The target is thymidylate kinase from Actinomycetes: MTTHAPAGLFISFEGVDGAGKTTQVERLRDYFAGMGRNVVVTREPGGTELGVQLRTMLLHGGDIAPRTEALLFAADRAQHVAEIIVPALERGDIVITDRYLDSSLAYQAGEGN

The starting binder is a nanobody: QVQLVESGGGSVQAGGSLRLSCAASGNISNIDYMGWFRQGPGKEREGVASINIRSGTPYYTDSVKGRFTISQDNAKNTIYLQMNSLKPEDTAMYFCAGAEGVRVGYEITYRWDYWGRGTQVTVSS

In silico complex, binder last:
């Protein structure tokens, strides 16, 4: 039993899905788990039941106005923060989230970045 | 349901070596990490060394790097801690622990929920 609990940390990996990002998430998970910390691995969008529905709209829906897209990402983040992130931080957990960027990053990746 | 049994503790003079073992049994198929923690007299429990038992990737706290080596024998569901160049400050009760990855809704949570009873290591100057 410790004399104090360490503060939780929230860490977000952002970008297009790929082997590099997945590997970095796993490396960071191993690092904090290895330190003896409890670790929560999650994602955005789609880290909550509501978030999964929002993810479908964002990734597989038709054309969406840029402001609407931003609001849907914000709605996903708000639910994820309330339901997953804040409670985990209050427990002193390390929270690692894999965040998918908006359509502008996907467009950029397609141009041969 | 998960049992962790440590062995290999004892007394040794500074500069000496010991090897700890931890055998895991029971419902262990979901354990992702195993490791060693220690608690000295009047001190907080601290992580010493751990291993991702799927990948073999180790972690060491700074005070033991270069002196301690964690390893695994997956056929025996056992991890080891080789402790070389022991110092009096390494004196502690050493605990084996395990962390299971559990899917909770849409996330995976890794918690150190499984603990052995500990084995005493005493290093005399």
């Amino acid at each position: 039993m410790t004399t104090h609990a360490p503060a939780g940390l929230f860490i977000s990996f952002e970008g297009v899905d790929g082997a590099g990002k997945t590997t970095q998430v796993e490396r960071l998970r191993d690092y904090f788990a290895g330190m003896g910390r409890n670790v929560v691995v999650t994602r955005e969008p789609g880290g909550t039941e509501l978030g999964v529905q929002l993810r479908t709209m964002l990734l597989h829906g038709g054309d969406i106005a840029p402001r609407t897209e931003a609001l849907l990402f914000a709605a996903d983040r708000a639910q994820h923060v309330a339901e997953i992130i804040v409670p985990a931080l209050e427990r002193g957990d390390i929270v690692i989230t894999d965040r998918y960027l908006d359509s502008s990053l996907a467009y950029q990746a397609g141009e041969g970045n | 349901q998960v049992q962790l049994v440590e062995s290999g503790g004892g007394s040794v003079q500074a500069g000496g070596s010991l090897r700890l073992s931890c055998a895991a049994s029971g419902n262990i198929s979901n354990i992702d990490y195993m490791g060693w923690f220690r608690q000295g007299p009047g001190k907080e429990r601290e992580g010493v060394a751990s291993i991702n038992i799927r990948s073999g990737t180790p972690y060491y706290t700074d005070s033991v790097k270069g002196r301690f080596t964690i390893s695994q024998d997956n056929a025996k569901n056992t991890i080891y801690l080789q402790m070389n160049s022991l110092k009096p400050e390494d004196t502690a009760m050493y605990f084996c622990a395990g962390a299971e990855g559990v899917r909770v809704g849409y996330e995976i949570t890794y918690r150190w929920d499984y603990w052995g009873r500990g084995t005493q290591v005493t290093v005399s100057s």

Numbering runs sequentially along each chain, without an antibody scheme. The target site comprises a helix (R29 to M35), a turn (G36 to N38), a strand (V39 to R43) and the stretch from G46 to V52. The binder's CDR1 and CDR2 meet the helix, while CDR3 runs along the strand.

Every structure and binding effect described here is a computational prediction, not a measurement. Each step edits the reference, the best design so far, which is initially the starting nanobody.

## Step 1: Y59L and Y110P

Binder Y59 in CDR2 rests on target G34 and M35. Y110 in CDR3 hydrogen-bonds to target R29, lies against R29 and V41, and pairs backbones with V39. What follows from Y59L and Y110P?

Prediction: The pair badly underperforms in silico and is dropped. No reliable binding mode emerges. Proline lacks a backbone NH and may disrupt strand pairing, though neither edit is isolated.

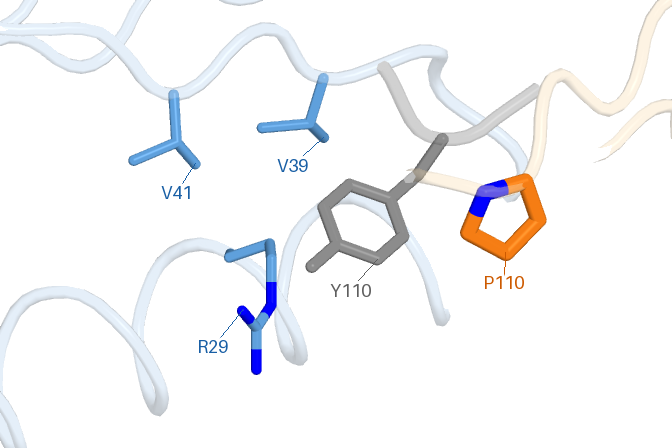
Y110P beside target R29, V39 and V41, with the old side chain gray, the new one orange and target residues blue. These views use one predicted model apiece and draw its polar contacts as dashes; the text goes by what most predictions agree on, which may be fewer bonds.

## Step 2: Y106F and R111Y

In CDR3, Y106 covers target G47, T48, E49 and V52. Binder R111 touches target N38 and forms a salt bridge with D93, near the like-charged R91. How do Y106F and R111Y fare?

Prediction: Together they are predicted to weaken binding greatly, so the reference stays. The binder's placement becomes uncertain. Tyrosine cannot keep the salt bridge, which may contribute.

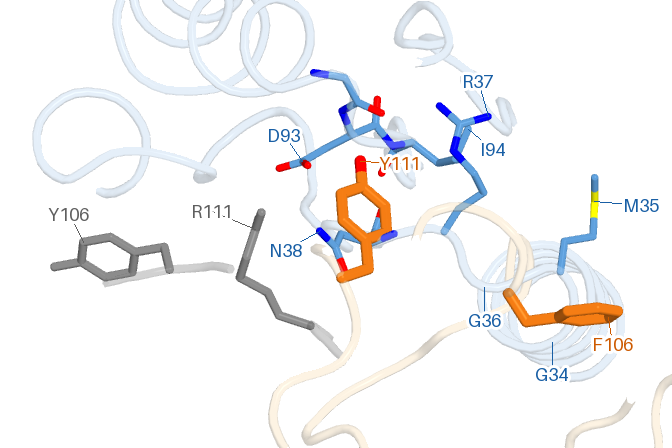
R111Y and Y106F, superimposed on the earlier pose, with target G34 to N38 and G92 to I94.

## Step 3: Y110R and R111P

Binder Y110 engages target R29, V39 and V41, while its neighbour R111 pairs with target D93. What do Y110R and R111P do?

Prediction: This variant underperforms severely in silico and is discarded. It has no dependable pose. Arginine might repel target R29, while proline removes a charge and restricts the backbone.

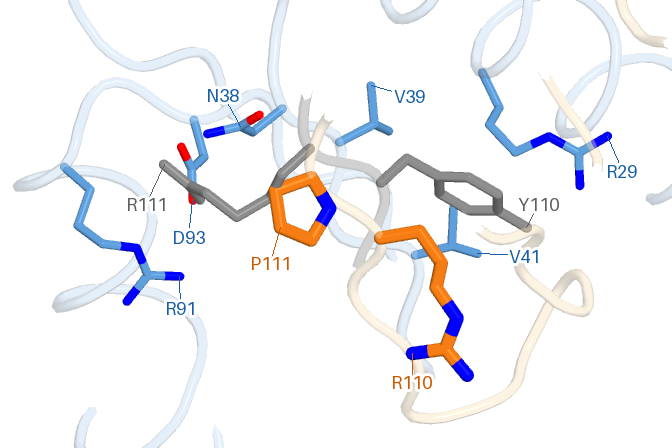
Y110R and R111P with target R29, N38, V39, V41, R91 and D93.

## Step 4: Y59F and R111I

Y59F removes a hydroxyl from the ring lying on target G34 and M35. R111I replaces the arginine beside target N38, R91 and D93. Which way does the balance tip?

Prediction: The edits are predicted to weaken binding and are not kept. F59 adds contact with target Y31, and I111 touches only target N38. Losing the salt bridge may outweigh any relief from repulsion.

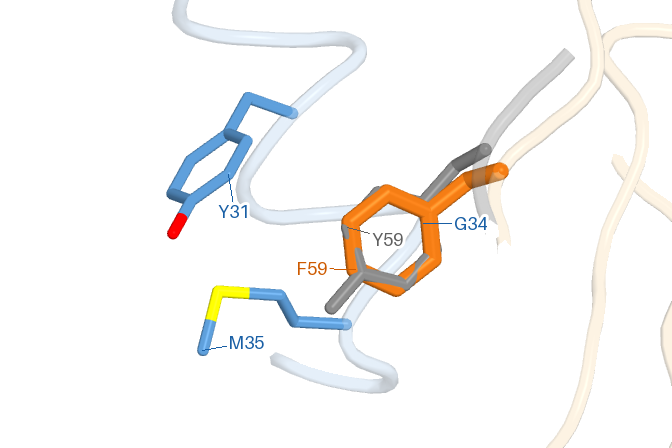
Y59F with target Y31, G34 and M35.

## Step 5: A99N

Binder A99 in CDR3 has no steady contact with the target. Does A99N matter?

Prediction: A99N outperforms the reference in silico and is carried forward. The asparagine only grazes target A33 and R37, too little to explain the gain.

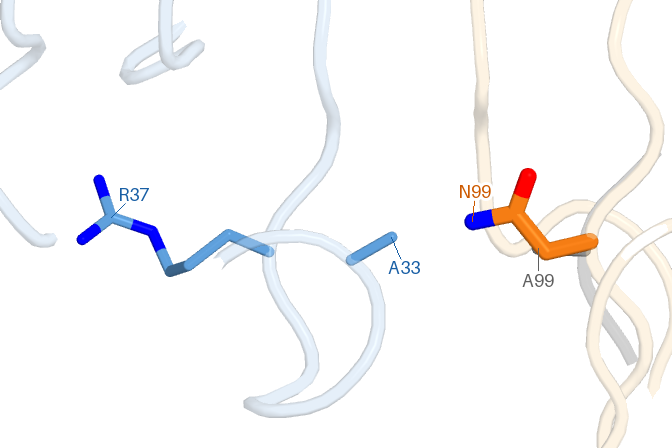
A99N with target A33 and R37.

## Step 6: V104R

Binder V104, also in CDR3, has no consistent target partner. What happens when V104R adds a positive charge?

Prediction: Predicted binding is essentially unchanged, and valine stays. Arginine finds no lasting partner either, which probably explains the indifference.

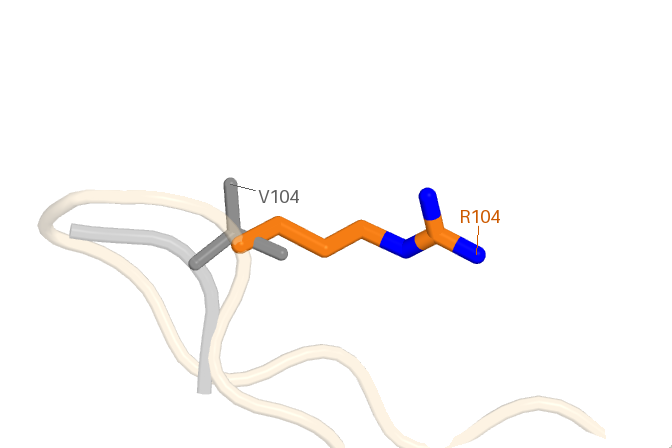
V104R, with no target residue close enough to draw.

## Step 7: S50Q and Y110F

Binder S50 in CDR2 sits against target G34 and hydrogen-bonds to its backbone, while Y110 bonds to target R29. How does the design respond to S50Q and Y110F?

Prediction: It underperforms by a wide margin in silico, and the reference stands. Q50 touches target A33 and G34, and F110 touches target R29 and V39, but both hydrogen bonds disappear, as does one from binder N52 to target D30. These polar losses may together account for the drop.

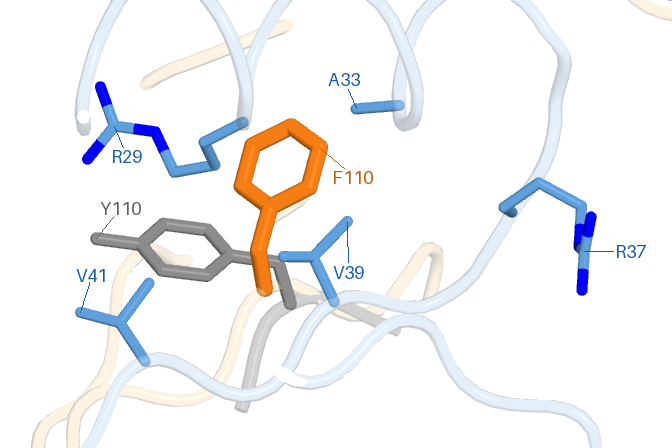
Y110F with target R29, A33, R37, V39 and V41.

## Step 8: I108T

In CDR3, I108 forms a backbone hydrogen bond with target V41. What does the more polar side chain of I108T bring?

Prediction: The two designs tie in silico, so isoleucine remains. Threonine keeps the bond, although binder E107 loses contact with target T42. Position 108 seems to work mainly through its backbone.

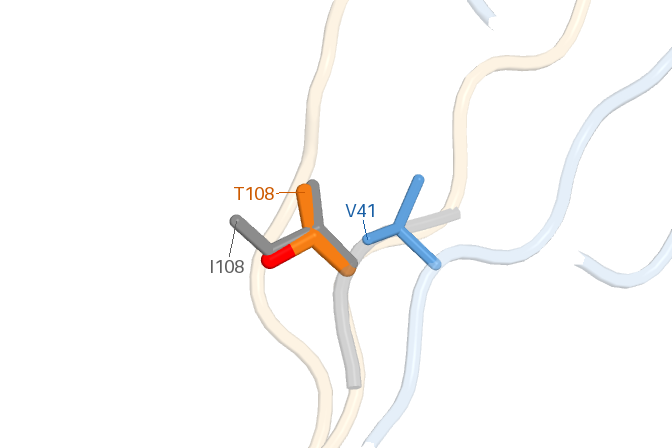
I108T with target V41.

## Step 9: Y106G and E107T

In the reference, binder Y106 leans on target G47 and V52, and E107 on target V40, T42 and I84. What comes of shrinking both with Y106G and E107T?

Prediction: The pair is predicted to strengthen binding and joins A99N in the reference. G106 makes backbone hydrogen bonds with target G46 and G47. T107 bonds to target T42 and the G47 backbone, and binder V104 now reaches target E49. Smaller residues plausibly let the two loops approach closely enough to bond.

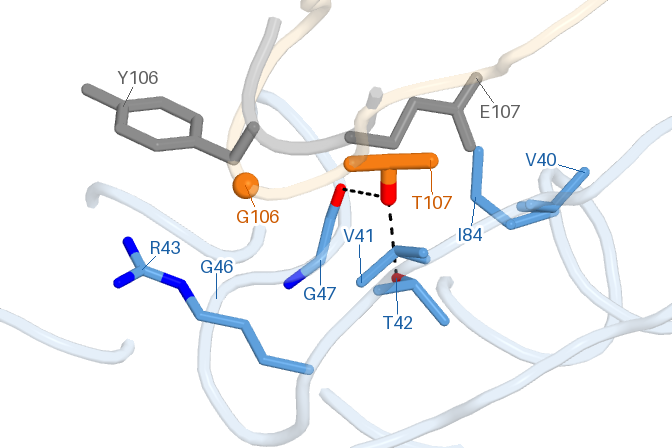
Y106G and E107T with target V40 to R43, G46, G47 and I84.

## Step 10: N52Y

Binder N52 in CDR2 hydrogen-bonds to target D30. What if N52Y puts a ring there?

Prediction: Modelled binding holds level, and the edit is left behind. Tyrosine merely brushes target R29 and D30, suggesting that this hydrogen bond alone is dispensable.

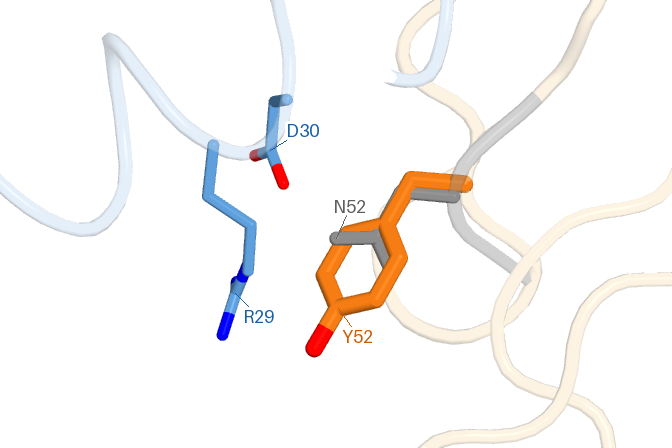
N52Y with target R29 and D30.

## Step 11: Y110S and W112Y

Binder Y110 spans target R29, V39 and V41. Nearby in CDR3, W112 covers target G36 and hydrogen-bonds with A33, R37 and N38. Where do Y110S and W112Y lead?

Prediction: They are predicted to weaken binding sharply and are rejected. No trustworthy complex is obtained. The smaller side chains may leave the target's helix and turn poorly covered, but either edit could be responsible.

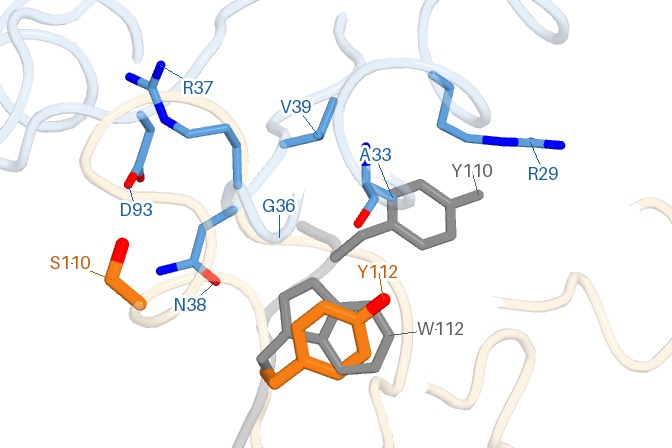
Y110S and W112Y, superimposed on the earlier pose, with target R29, A33, G36 to V39 and D93.

## Step 12: N99R and Y110F

Binder N99 skims target A33 and R37, and Y110 hydrogen-bonds to target R29. What is the effect of N99R with Y110F?

Prediction: The variant underperforms in silico and is set aside. F110 keeps its packing and backbone pairing but loses the bond to target R29, near which binder R99 now places a like charge. Binder Y33 also loses its bonds to target R29 and D30. Both edits may disturb this polar cluster.

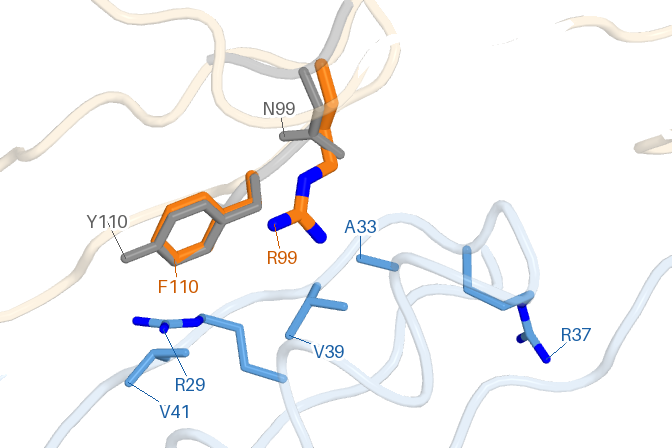
Y110F and N99R with target R29, A33, R37, V39 and V41.

## Step 13: Y59N

The ring of binder Y59 lies over target G34 and M35. How does Y59N compare?

Prediction: It performs about equally in silico, so tyrosine stays. N59 hydrogen-bonds to the backbone of target D30, while binder W112 loses its bond to target A33. The gains and losses may cancel.

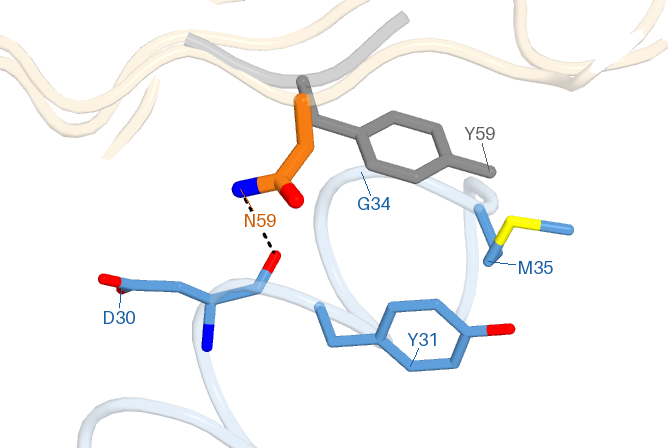
Y59N with target D30, Y31, G34 and M35.

## Step 14: T107Q and Y110N

Binder T107 bonds to target T42 and G47. Y110 bonds to target R29 and presses against R29, V39 and V41. What do the amides of T107Q and Y110N offer?

Prediction: These edits are predicted to weaken binding, and neither is retained. Both new residues keep the old hydrogen bonds, and binder D32 gains a salt bridge with target R29, though binder R103 brings a like charge close. The ring's packing is lost, along with contacts from binder Y33, V104 and G106 to target R29, E49 and G46, respectively. Hydrogen bonding alone may not replace the ring, although T107Q could share the blame.

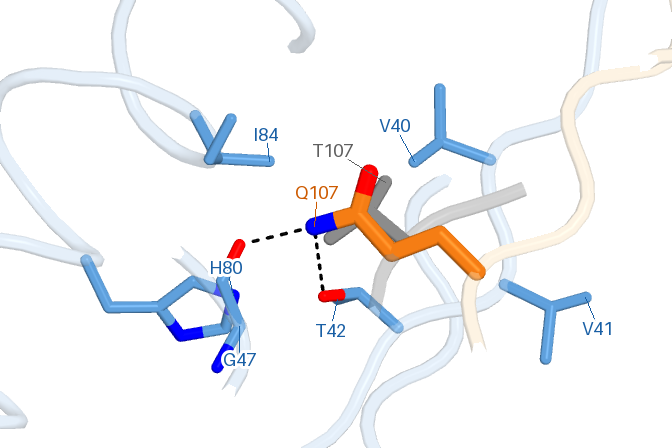
T107Q with target V40, V41, T42, G47, H80 and I84.

## Step 15: Y33D

Binder Y33 in CDR1 hydrogen-bonds to target R29 and D30 and touches A33. How does an acid, Y33D, fit?

Prediction: Computed binding hardly moves, and the reference is unchanged. D33 forms a salt bridge with target R29 but sits near the negative D30. Binder Y110 and W112 lose bonds to target R29 and R37, respectively. These costs probably offset the new attraction.

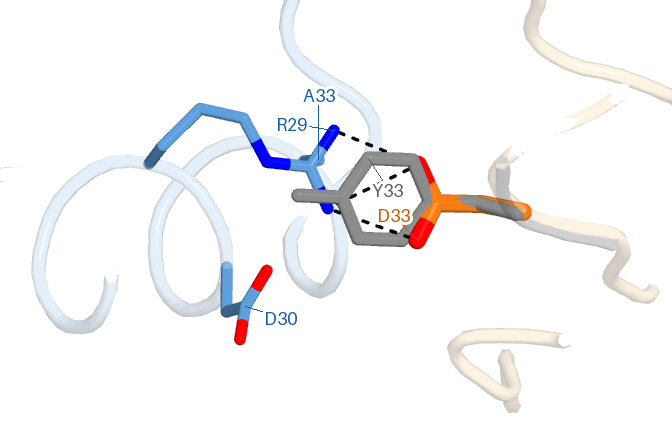
Y33D with target R29, D30 and A33.

## Step 16: N52V

N52V swaps the binder asparagine bonded to target D30 for a nonpolar residue. What results?

Prediction: The outcome is a draw in silico, and asparagine remains. The valine rests against target D30, and binder S50 gains packing with target G34. As with N52Y, the bond appears optional.

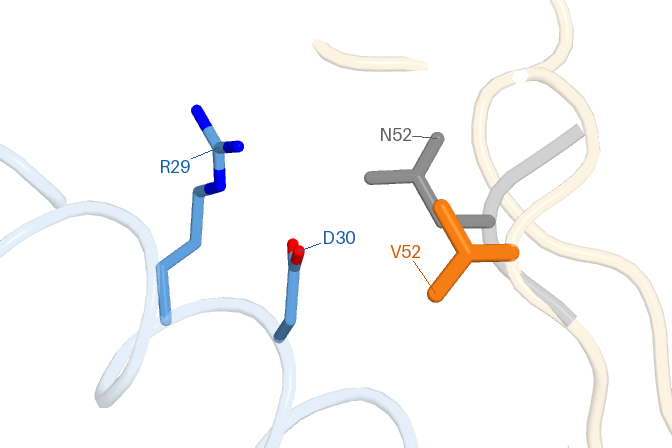
N52V with target R29 and D30.

## Step 17: G105V

Binder G105 in CDR3 makes only glancing contact with target G46 to E49 and V52. What does adding a side chain with G105V do?

Prediction: The variant roughly matches the reference in silico and is not adopted. V105 settles on target T48, E49 and V52, but binder G106 loses its backbone bonds and V104 leaves target E49. New packing seems simply to replace the old contacts.

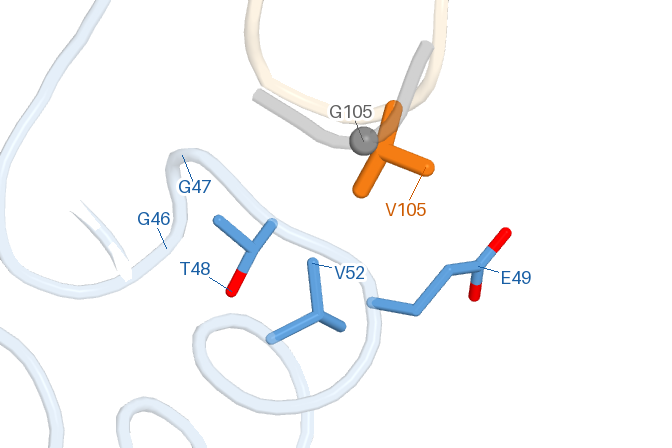
G105V with target G46 to E49 and V52.

## Step 18: T107E

Binder T107 hydrogen-bonds to target T42 and the G47 backbone. What happens when T107E restores the original glutamate, with G106 still in place?

Prediction: The reversal underperforms in silico, so threonine stays. Glutamate touches target T42 and I84 without either bond, and binder E44 picks up contact with target H4. This single edit shows that threonine contributes alongside G106, probably through its hydrogen bonds.

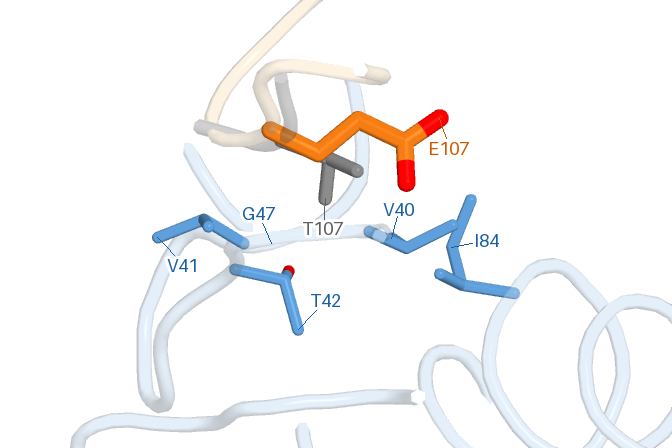
T107E with target V40, V41, T42, G47 and I84.

## The resulting design

The best design overall carries A99N, Y106G and E107T. It far outperforms the starting nanobody in silico, and its interface is predicted with confidence.

Its sequence is: QVQLVESGGGSVQAGGSLRLSCAASGNISNIDYMGWFRQGPGKEREGVASINIRSGTPYYTDSVKGRFTISQDNAKNTIYLQMNSLKPEDTAMYFCAGNEGVRVGGTITYRWDYWGRGTQVTVSS

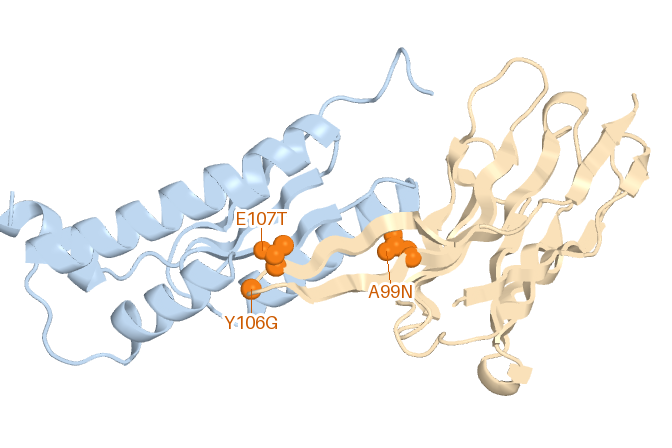
The final complex, with the target pale blue, the binder pale orange and side chains that differ from the start as orange spheres.

## What this target wants

The predictions favor a CDR3 that follows the target's backbone, with binder I108 and Y110 pairing with target V41 and V39. Against target T42, G46 and G47, they favor glycine at binder position 106 combined with a small hydrogen-bonding threonine at 107, where glutamate is best avoided. Asparagine is preferred to alanine at binder position 99, for reasons the contacts leave unclear.

They also favor keeping binder Y110, whose ring packs on the strand while its hydroxyl reaches target R29, the positive R111 opposite target D93, and the large aromatic W112 over the target's turn. Every variant altering these underperforms in silico, although each carries two edits, so their individual importance is inferred. Proline in this stretch and extra positive charge near target R29 look risky.

Binder positions 33, 52, 59, 104, 105 and 108 tolerate the single edits tried, without predicted gain. A new contact there often displaces an existing one, so an edit is best judged across the whole interface.